# A helical minibinder against a GIY-YIG protein

The starting design is a minibinder of 74 residues that lays two helices against a GIY-YIG domain-containing protein from Gammaproteobacteria.

Target sequence: MGTLLDLASPSLTAMTPEQQLQAALSKYSCQHIMYPPFLERRKTLPDLNWKSVPFSAESRSNVPRFRGVYAFAVALSDSKLPTNSHILYVGKAGDISSENTLWRRYYDYIVTERKNDRPRIHEMLRQWQGHLVYHYAIIDDSMGTAEIERTLLDILVPPYNRGDFSPELASLLKGANIL

Starting design: MTVDELEYRSYALFKAADDLVEALGGRGRAAVQALKRRFRAIHFSKRSDAEKQRLLRELAVDQIRLVEELRAMQ

Structure prediction before any mutation:
């Protein structure tokens, strides 16, 4: 526990050196959670044909005008490194009859990167700028994107998602003081 | 070309067709939708990569023809 000043309020008073150090150290800290009982839920996913592009305005031409699911990740692909990927956020585009597409939703993120209309997502896009990969998979019109998204969220538990978890997982995350 | 590269080309051809359909007040939308159904059938099939590559090349020929027909309607 910090000083009483640290607990009382976020004030206009300048941060102490200790607070500045803590802020700097936590700036890039992300909590990645795995809950093994939910990993079996991957059995309910359809076969998904994932593609990846670097997150940039230029990449939009490789994002299709189809409905689907997507994920933002920090993924390092270099022969000098072990394969790694950190899924930060999962979302969906469209429903069974929606005109929303991966291409349309992608543009919303290009806007949010420039403009703080969704503060948590803006923070993700700015903090990891230049390091983000956009993964996506087209979902056939016969299937629901919301159910697939929910299953991905339960498996992956991405640190930038807040309110999209199943009730069981949301309860566990609240009990663990994560939400 | 890999399956992914051929699908990226297909995305560009659909964008061109969609933009033309919009400029034409919706004329041609049914033809574009039929090609999109064909794309999805290829994409979700359990065919080999070689078979998907062949089908996507055939699709691209028809996509290009449709784009040219739509341009001629302007």
């Amino acid at each position: 526990m910090g000083t009483l000043l640290d607990l009382a309020s976020p004030s206009l008073t300048a941060m102490t050196p200790e607070q500045q150090l803590q802020a700097a150290l936590s700036k890039y800290s992300c909590q990645h959670i795995m809950y093994p009982p939910f990993l079996e839920r991957r059995k309910t996913l359809p076969d998904l044909n994932w593609k990846s592009v670097p997150f940039s305005a230029e990449s939009r031409s490789n994002v299709p005008r189809f409905r689907g699911v997507y994920a933002f990740a920090v993924a390092l692909s270099d022969s000098k490194l072990p394969t790694n990927s950190h899924i930060l956020y999962v979302g969906k585009a469209g429903d069974i009859s929606s005109e929303n597409t991966l291409w349309r939703r992608y543009y919303d993120y290009i806007v949010t990167e420039r403009k703080n209309d969704r503060p948590r997502i803006h923070e993700m896009l700015r903090q990891w700028q230049g390091h983000l990969v956009y993964h996506y998979a087209i979902i056939d019109d016969s299937m629901g994107t919301a159910e697939i998204e929910r299953t991905l969220l339960d498996i992956l538990v991405p640190p930038y998602n807040r309110g999209d978890f199943s009730p069981e997982l949301a309860s566990l995350l609240k009990g663990a003081n994560i939400l | 070309m890999t399956v992914d590269e051929l699908e990226y080309r297909s995305y560009a051809l659909f964008k061109a067709a969609d933009d033309l359909v919009e400029a034409l007040g919706g004329r041609g939308r049914a033809a574009v939708q039929a090609l999109k159904r064909r794309f999805r059938a290829i994409h979700f099939s359990k065919r080999s990569d070689a078979e998907k590559q062949r089908l996507l090349r055939e699709l691209a020929v028809d996509q290009i023809r449709l784009v040219e027909e739509l341009r001629a309607m302007q």

Helix 1 runs past the target's K51 and its N62 to R65 stretch, while helix 2 meets the target's N49, F66 and I138 to D141. All structures and binding effects here, however plausible, are computed and have not been measured. Each variant is compared with the parent sequence, the best design up to that point.

## Helix 2 and the target's D140 loop

Does the R40Q variant gain or lose affinity? Prediction: neither; it stays about the same. The binder's R40 rests on the target's F66 and forms a salt bridge with D141. Glutamine keeps only the F66 contact, so the bridge appears dispensable. The parent sequence keeps R40.

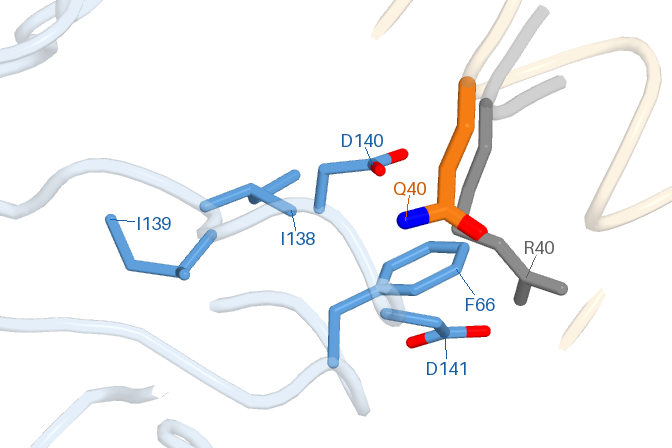
R40Q near the target's F66 and D141, with the old side chain gray, the new one orange and target residues blue. Only one of the repeated predictions is pictured each time, with dashes for its possible hydrogen bonds; some don't hold up in repeat predictions, and the text doesn't count them.

Is the F44Q variant a tighter or a looser binder? Prediction: looser. F44 in helix 2 covers the target's I138, I139 and D140, whereas polar glutamine reaches only D140. The binder's F39 also leaves I138, and its Y8 leaves K51. Lost nonpolar packing probably outweighs the gains, which include a hydrogen bond from the binder's Y11 to the target's Y136.

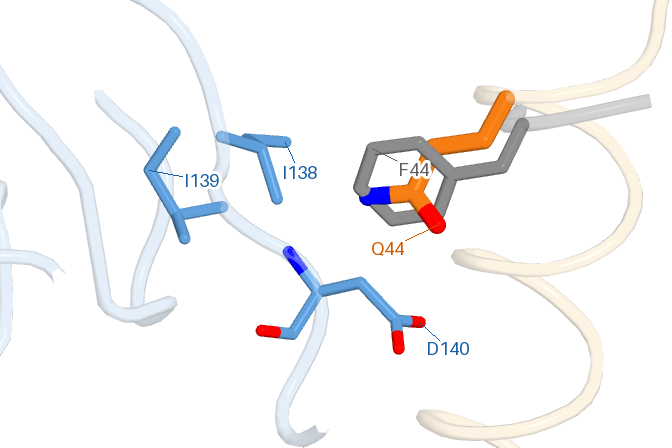
F44Q with the target's I138, I139 and D140.

## The face of helix 1

What is the effect of E7Y on binding? Prediction: strongly negative. The binder's E7 lies against the target's K51 and pairs with its charge. With tyrosine, the model cannot place the binder reliably, perhaps because a bulky neutral ring replaces the lysine's acidic partner.

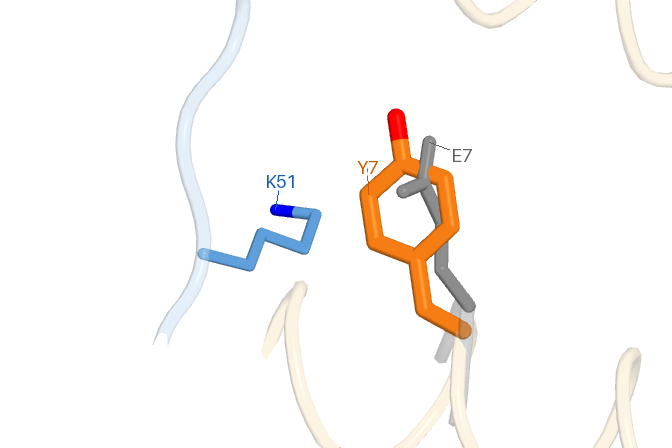
E7Y beside the target's K51.

Would binding suffer with Y11Q? Prediction: yes, severely. The binder's Y11 lies across the target's N62, P64 and I138, and the glutamine variant has no dependable binding position. A broad ring seems to bridge these residues in a way that a slim, polar side chain cannot.

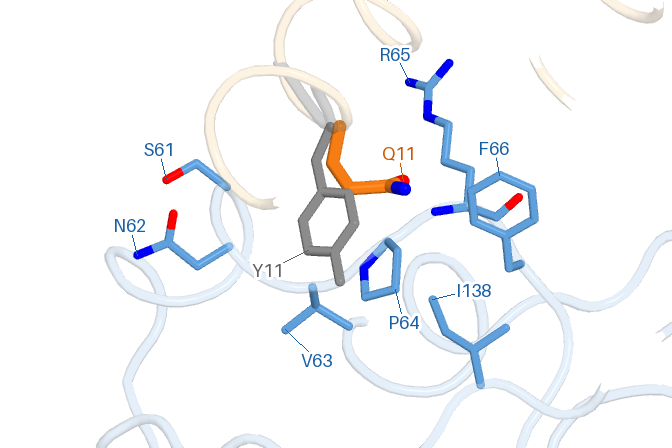
Y11Q laid onto the earlier design's pose, with the target's N62, P64 and I138.

Does the Y8R variant gain or lose affinity? Prediction: it loses a great deal. The binder's Y8 sits against the target's K51 and N62; with arginine, the docking becomes uncertain. Removing the ring and putting a positive charge near a lysine may both hurt.

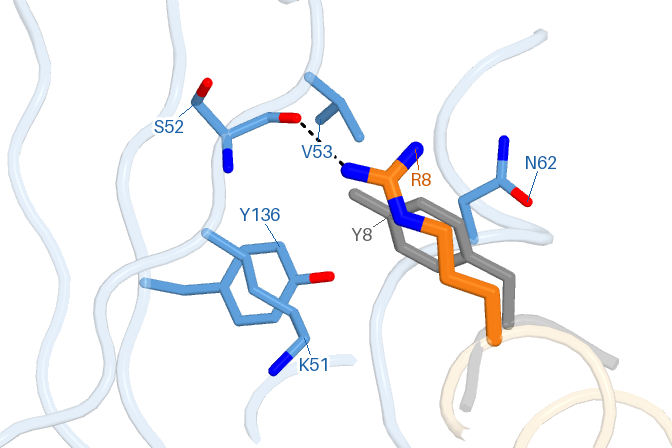
Y8R near the target's K51 and N62.

Does K15F make a tighter or a looser binder? Prediction: tighter. The binder's K15 touches the target's R65, bringing like charges together. Phenylalanine stays against R65 and also reaches S61 and W103, so relief of repulsion and wider packing probably both help. The binder's Y11 gains a hydrogen bond to the target's Y136, though F39 slips off I138. K15F joins the parent sequence.

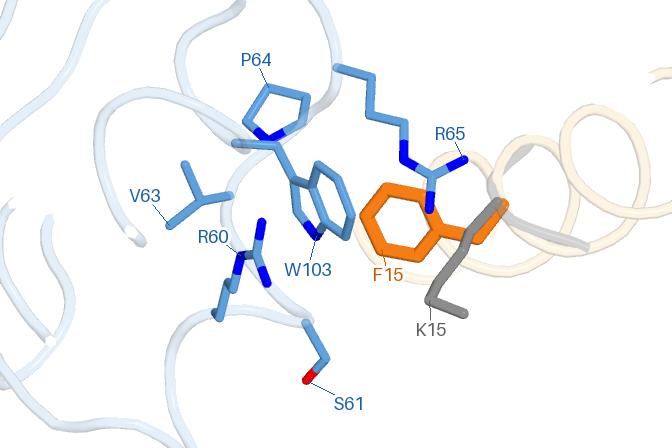
K15F with the target's S61, R65 and W103.

How does E7M affect binding or two? Prediction: very negatively. Methionine is flexible and near glutamate in size, but it cannot form the salt bridge to the target's K51, and no convincing complex emerges. Together with E7Y, this suggests that nonpolar bulk is no replacement for the acid.

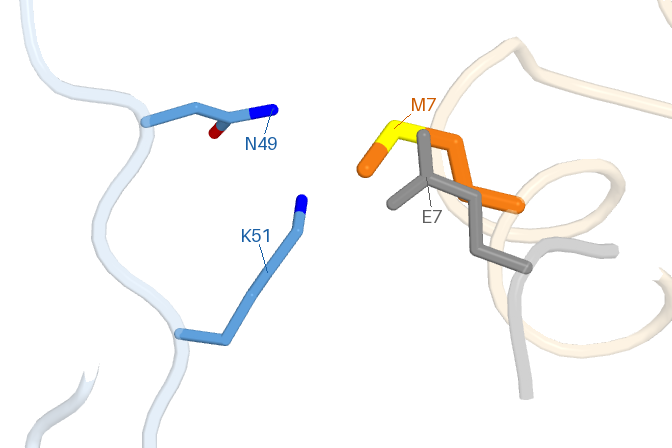
E7M near the target's N49 and K51.

## Helix 2 along the target's F66 and I138

If F44V were made, would binding suffer? Prediction: yes, badly. The phenylalanine lies along the target's I138 to D140, and valine leaves the binder's placement unresolved. Though nonpolar, valine is short and branches next to the backbone, so it may both lack reach and sit poorly in a helix.

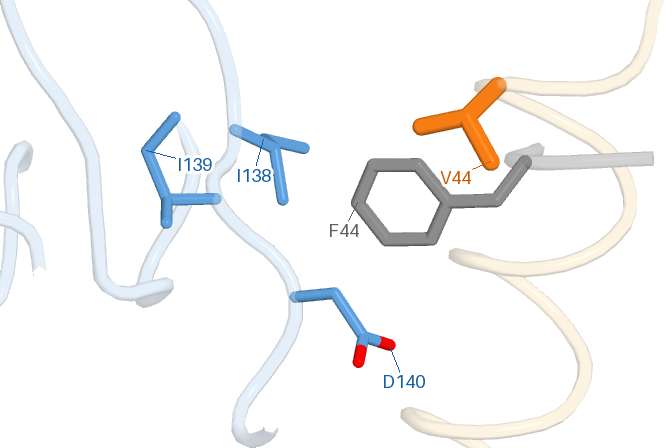
F44V with the target's I138, I139 and D140.

Does the variant with F39V and H43T gain or lose affinity? Prediction: it loses heavily. The binder's F39 meets the target's F66, and its H43 meets N49 and I138. With both rings shrunk, the model finds no trustworthy arrangement. Lost packing is a likely cause, but the blame cannot be divided between the substitutions.

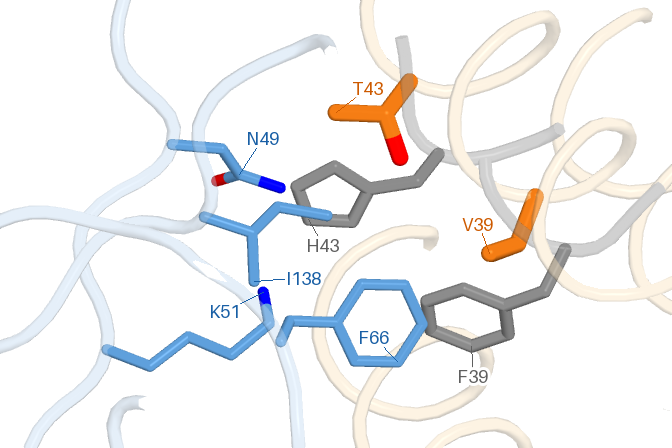
F39V and H43T with the target's N49, F66 and I138.

Is the F39L variant tighter or looser than the parent sequence? Prediction: much looser. Leucine still touches the target's F66, but the binder's R40 loses its own F66 contact, and Y11 trades its hydrogen bond to Y136 for packing on I138. These shifts do not fully explain so large a drop; the aromatic ring may help seat both helices.

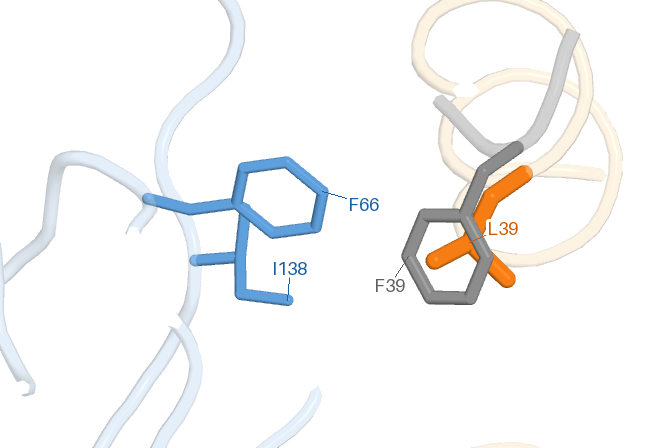
F39L with the target's F66 and I138.

What does R40I do to binding? Prediction: the effect is positive. Isoleucine gives up the salt bridge to the target's D141, keeps F66 and adds D140. The binder's F39 regains I138, Y11 reaches V63, and H43 gains a hydrogen bond to N49. Since glutamine drops the same bridge without benefit, compact nonpolar packing is the likely advantage. R40I is carried forward.

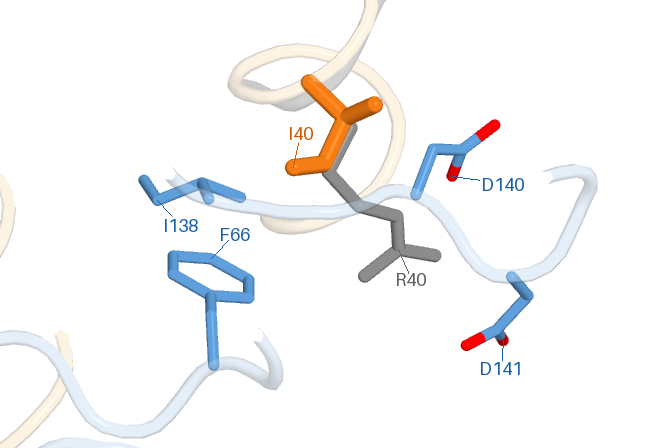
R40I with the target's F66, D140 and D141.

Would binding suffer with Q33K and F44L together? Prediction: no, it would improve. Neither glutamine nor lysine at binder position 33 holds a lasting contact with the target. F44, by now against the target's D140 and M143, becomes a leucine that only grazes N49, I138 and D140. The binder's I40 gains I138 as F39 loses it, and E7 stops packing against K51 but keeps its salt bridge. The contacts offer no clear explanation, and neither substitution can be credited alone. Both enter the parent sequence.

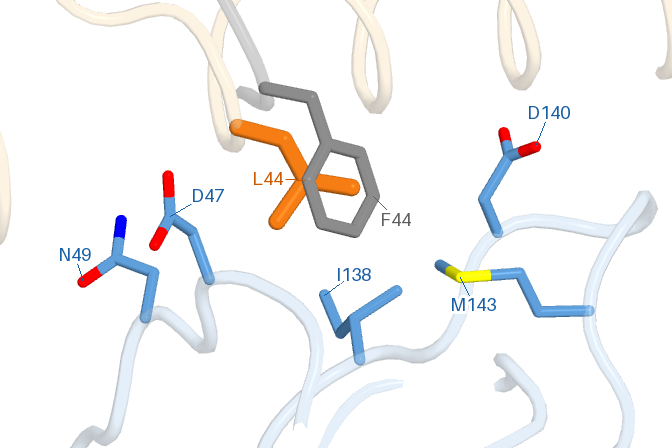
F44L with the target's N49, I138, D140 and M143.

## Helix 1 and the target's K51 and R65

Does the D19H variant gain or lose affinity? Prediction: it loses affinity. The binder's D19 forms a salt bridge with the target's R65, while the mostly neutral histidine makes no persistent contact. The missing charge pair is the simplest explanation.

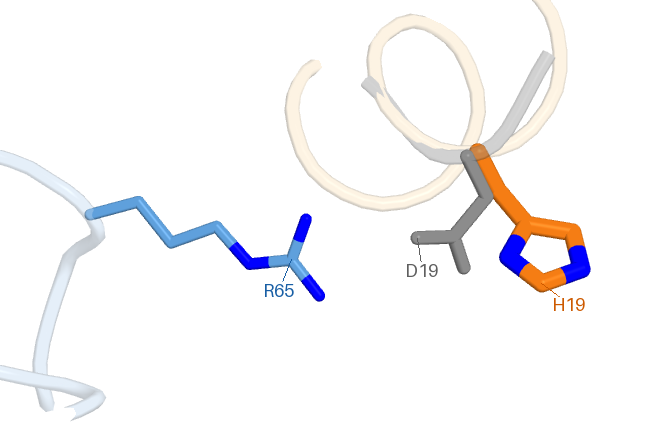
D19H beside the target's R65.

Is the E7S variant a tighter or a looser binder? Prediction: looser. Serine is short and uncharged, so the bridge to the target's K51 disappears, and the binder's Y8 also comes away from that lysine. The penalty is milder than with tyrosine or methionine, although the parent sequences differ. All three results point to a preference for negative charge.

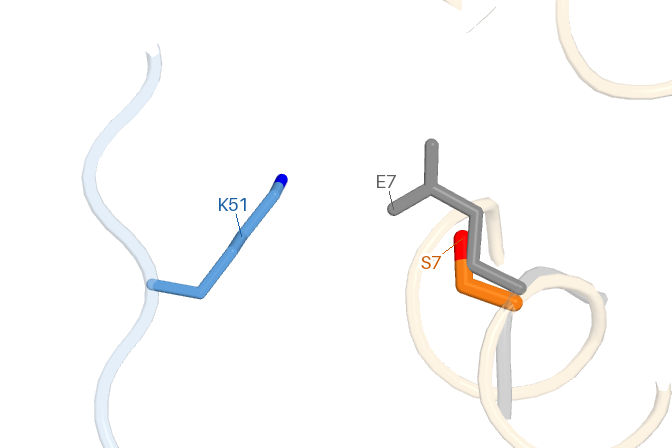
E7S beside the target's K51.

What is the effect of F15S combined with D19E? Prediction: negative. S15 touches and hydrogen-bonds to the target's R65 but abandons S61 and W103, while E19 preserves the bridge to R65. The binder's D18 loses its own bridge to R65 and Y11 leaves V63, though K36 gains a hydrogen bond to the R65 backbone. Losing the ring is a plausible cause, but D19E may contribute. Neither is kept.

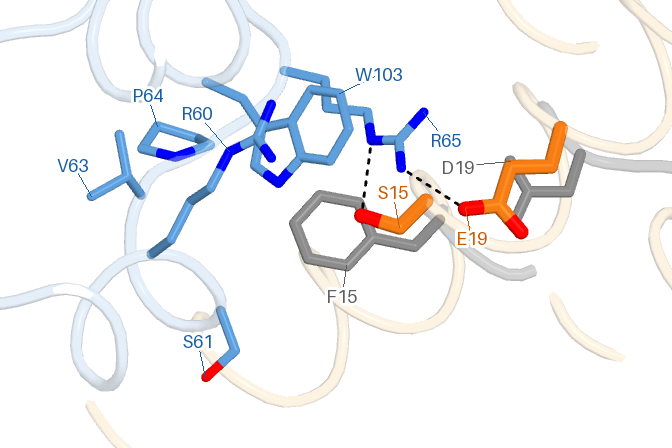
F15S and D19E with the target's S61, R65 and W103.

## The whole interface

The best design carries K15F, Q33K, R40I and F44L. It is predicted to bind far better than the starting design, with a confidently modelled interface.

Final design: MTVDELEYRSYALFFAADDLVEALGGRGRAAVKALKRRFIAIHLSKRSDAEKQRLLRELAVDQIRLVEELRAMQ

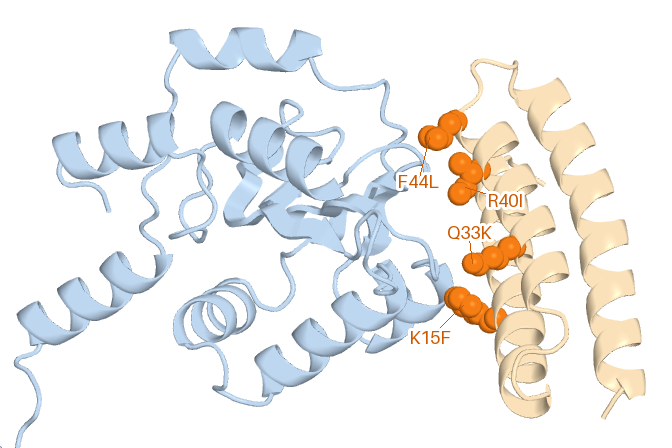
The final complex, with the target pale blue, the binder pale orange and side chains that differ from the start as orange spheres.

On helix 1, the predictions favor acids facing the target's positive charges: E7 at K51 and D19 at R65, accompanied by D4 and D18, which are never varied. They also favor aromatic rings, with Y8 against the target's K51 and N62, Y11 over N62 to P64, and F15 across S61, R65 and W103.

On helix 2, they favor F39 against the target's F66 and a compact nonpolar I40 among F66, I138 and D140. The binder's H43 holds N49 and I138, though its value is not isolated. Position 44 does better with phenylalanine than with glutamine or valine, and accepts leucine, at least alongside K33.

The predictions argue against positive charge at binder positions 8 and 15, neutral replacements for the acids at 7 and 19, and giving up the rings at 11 and 39, even for a side chain as similar in character as leucine is to F39.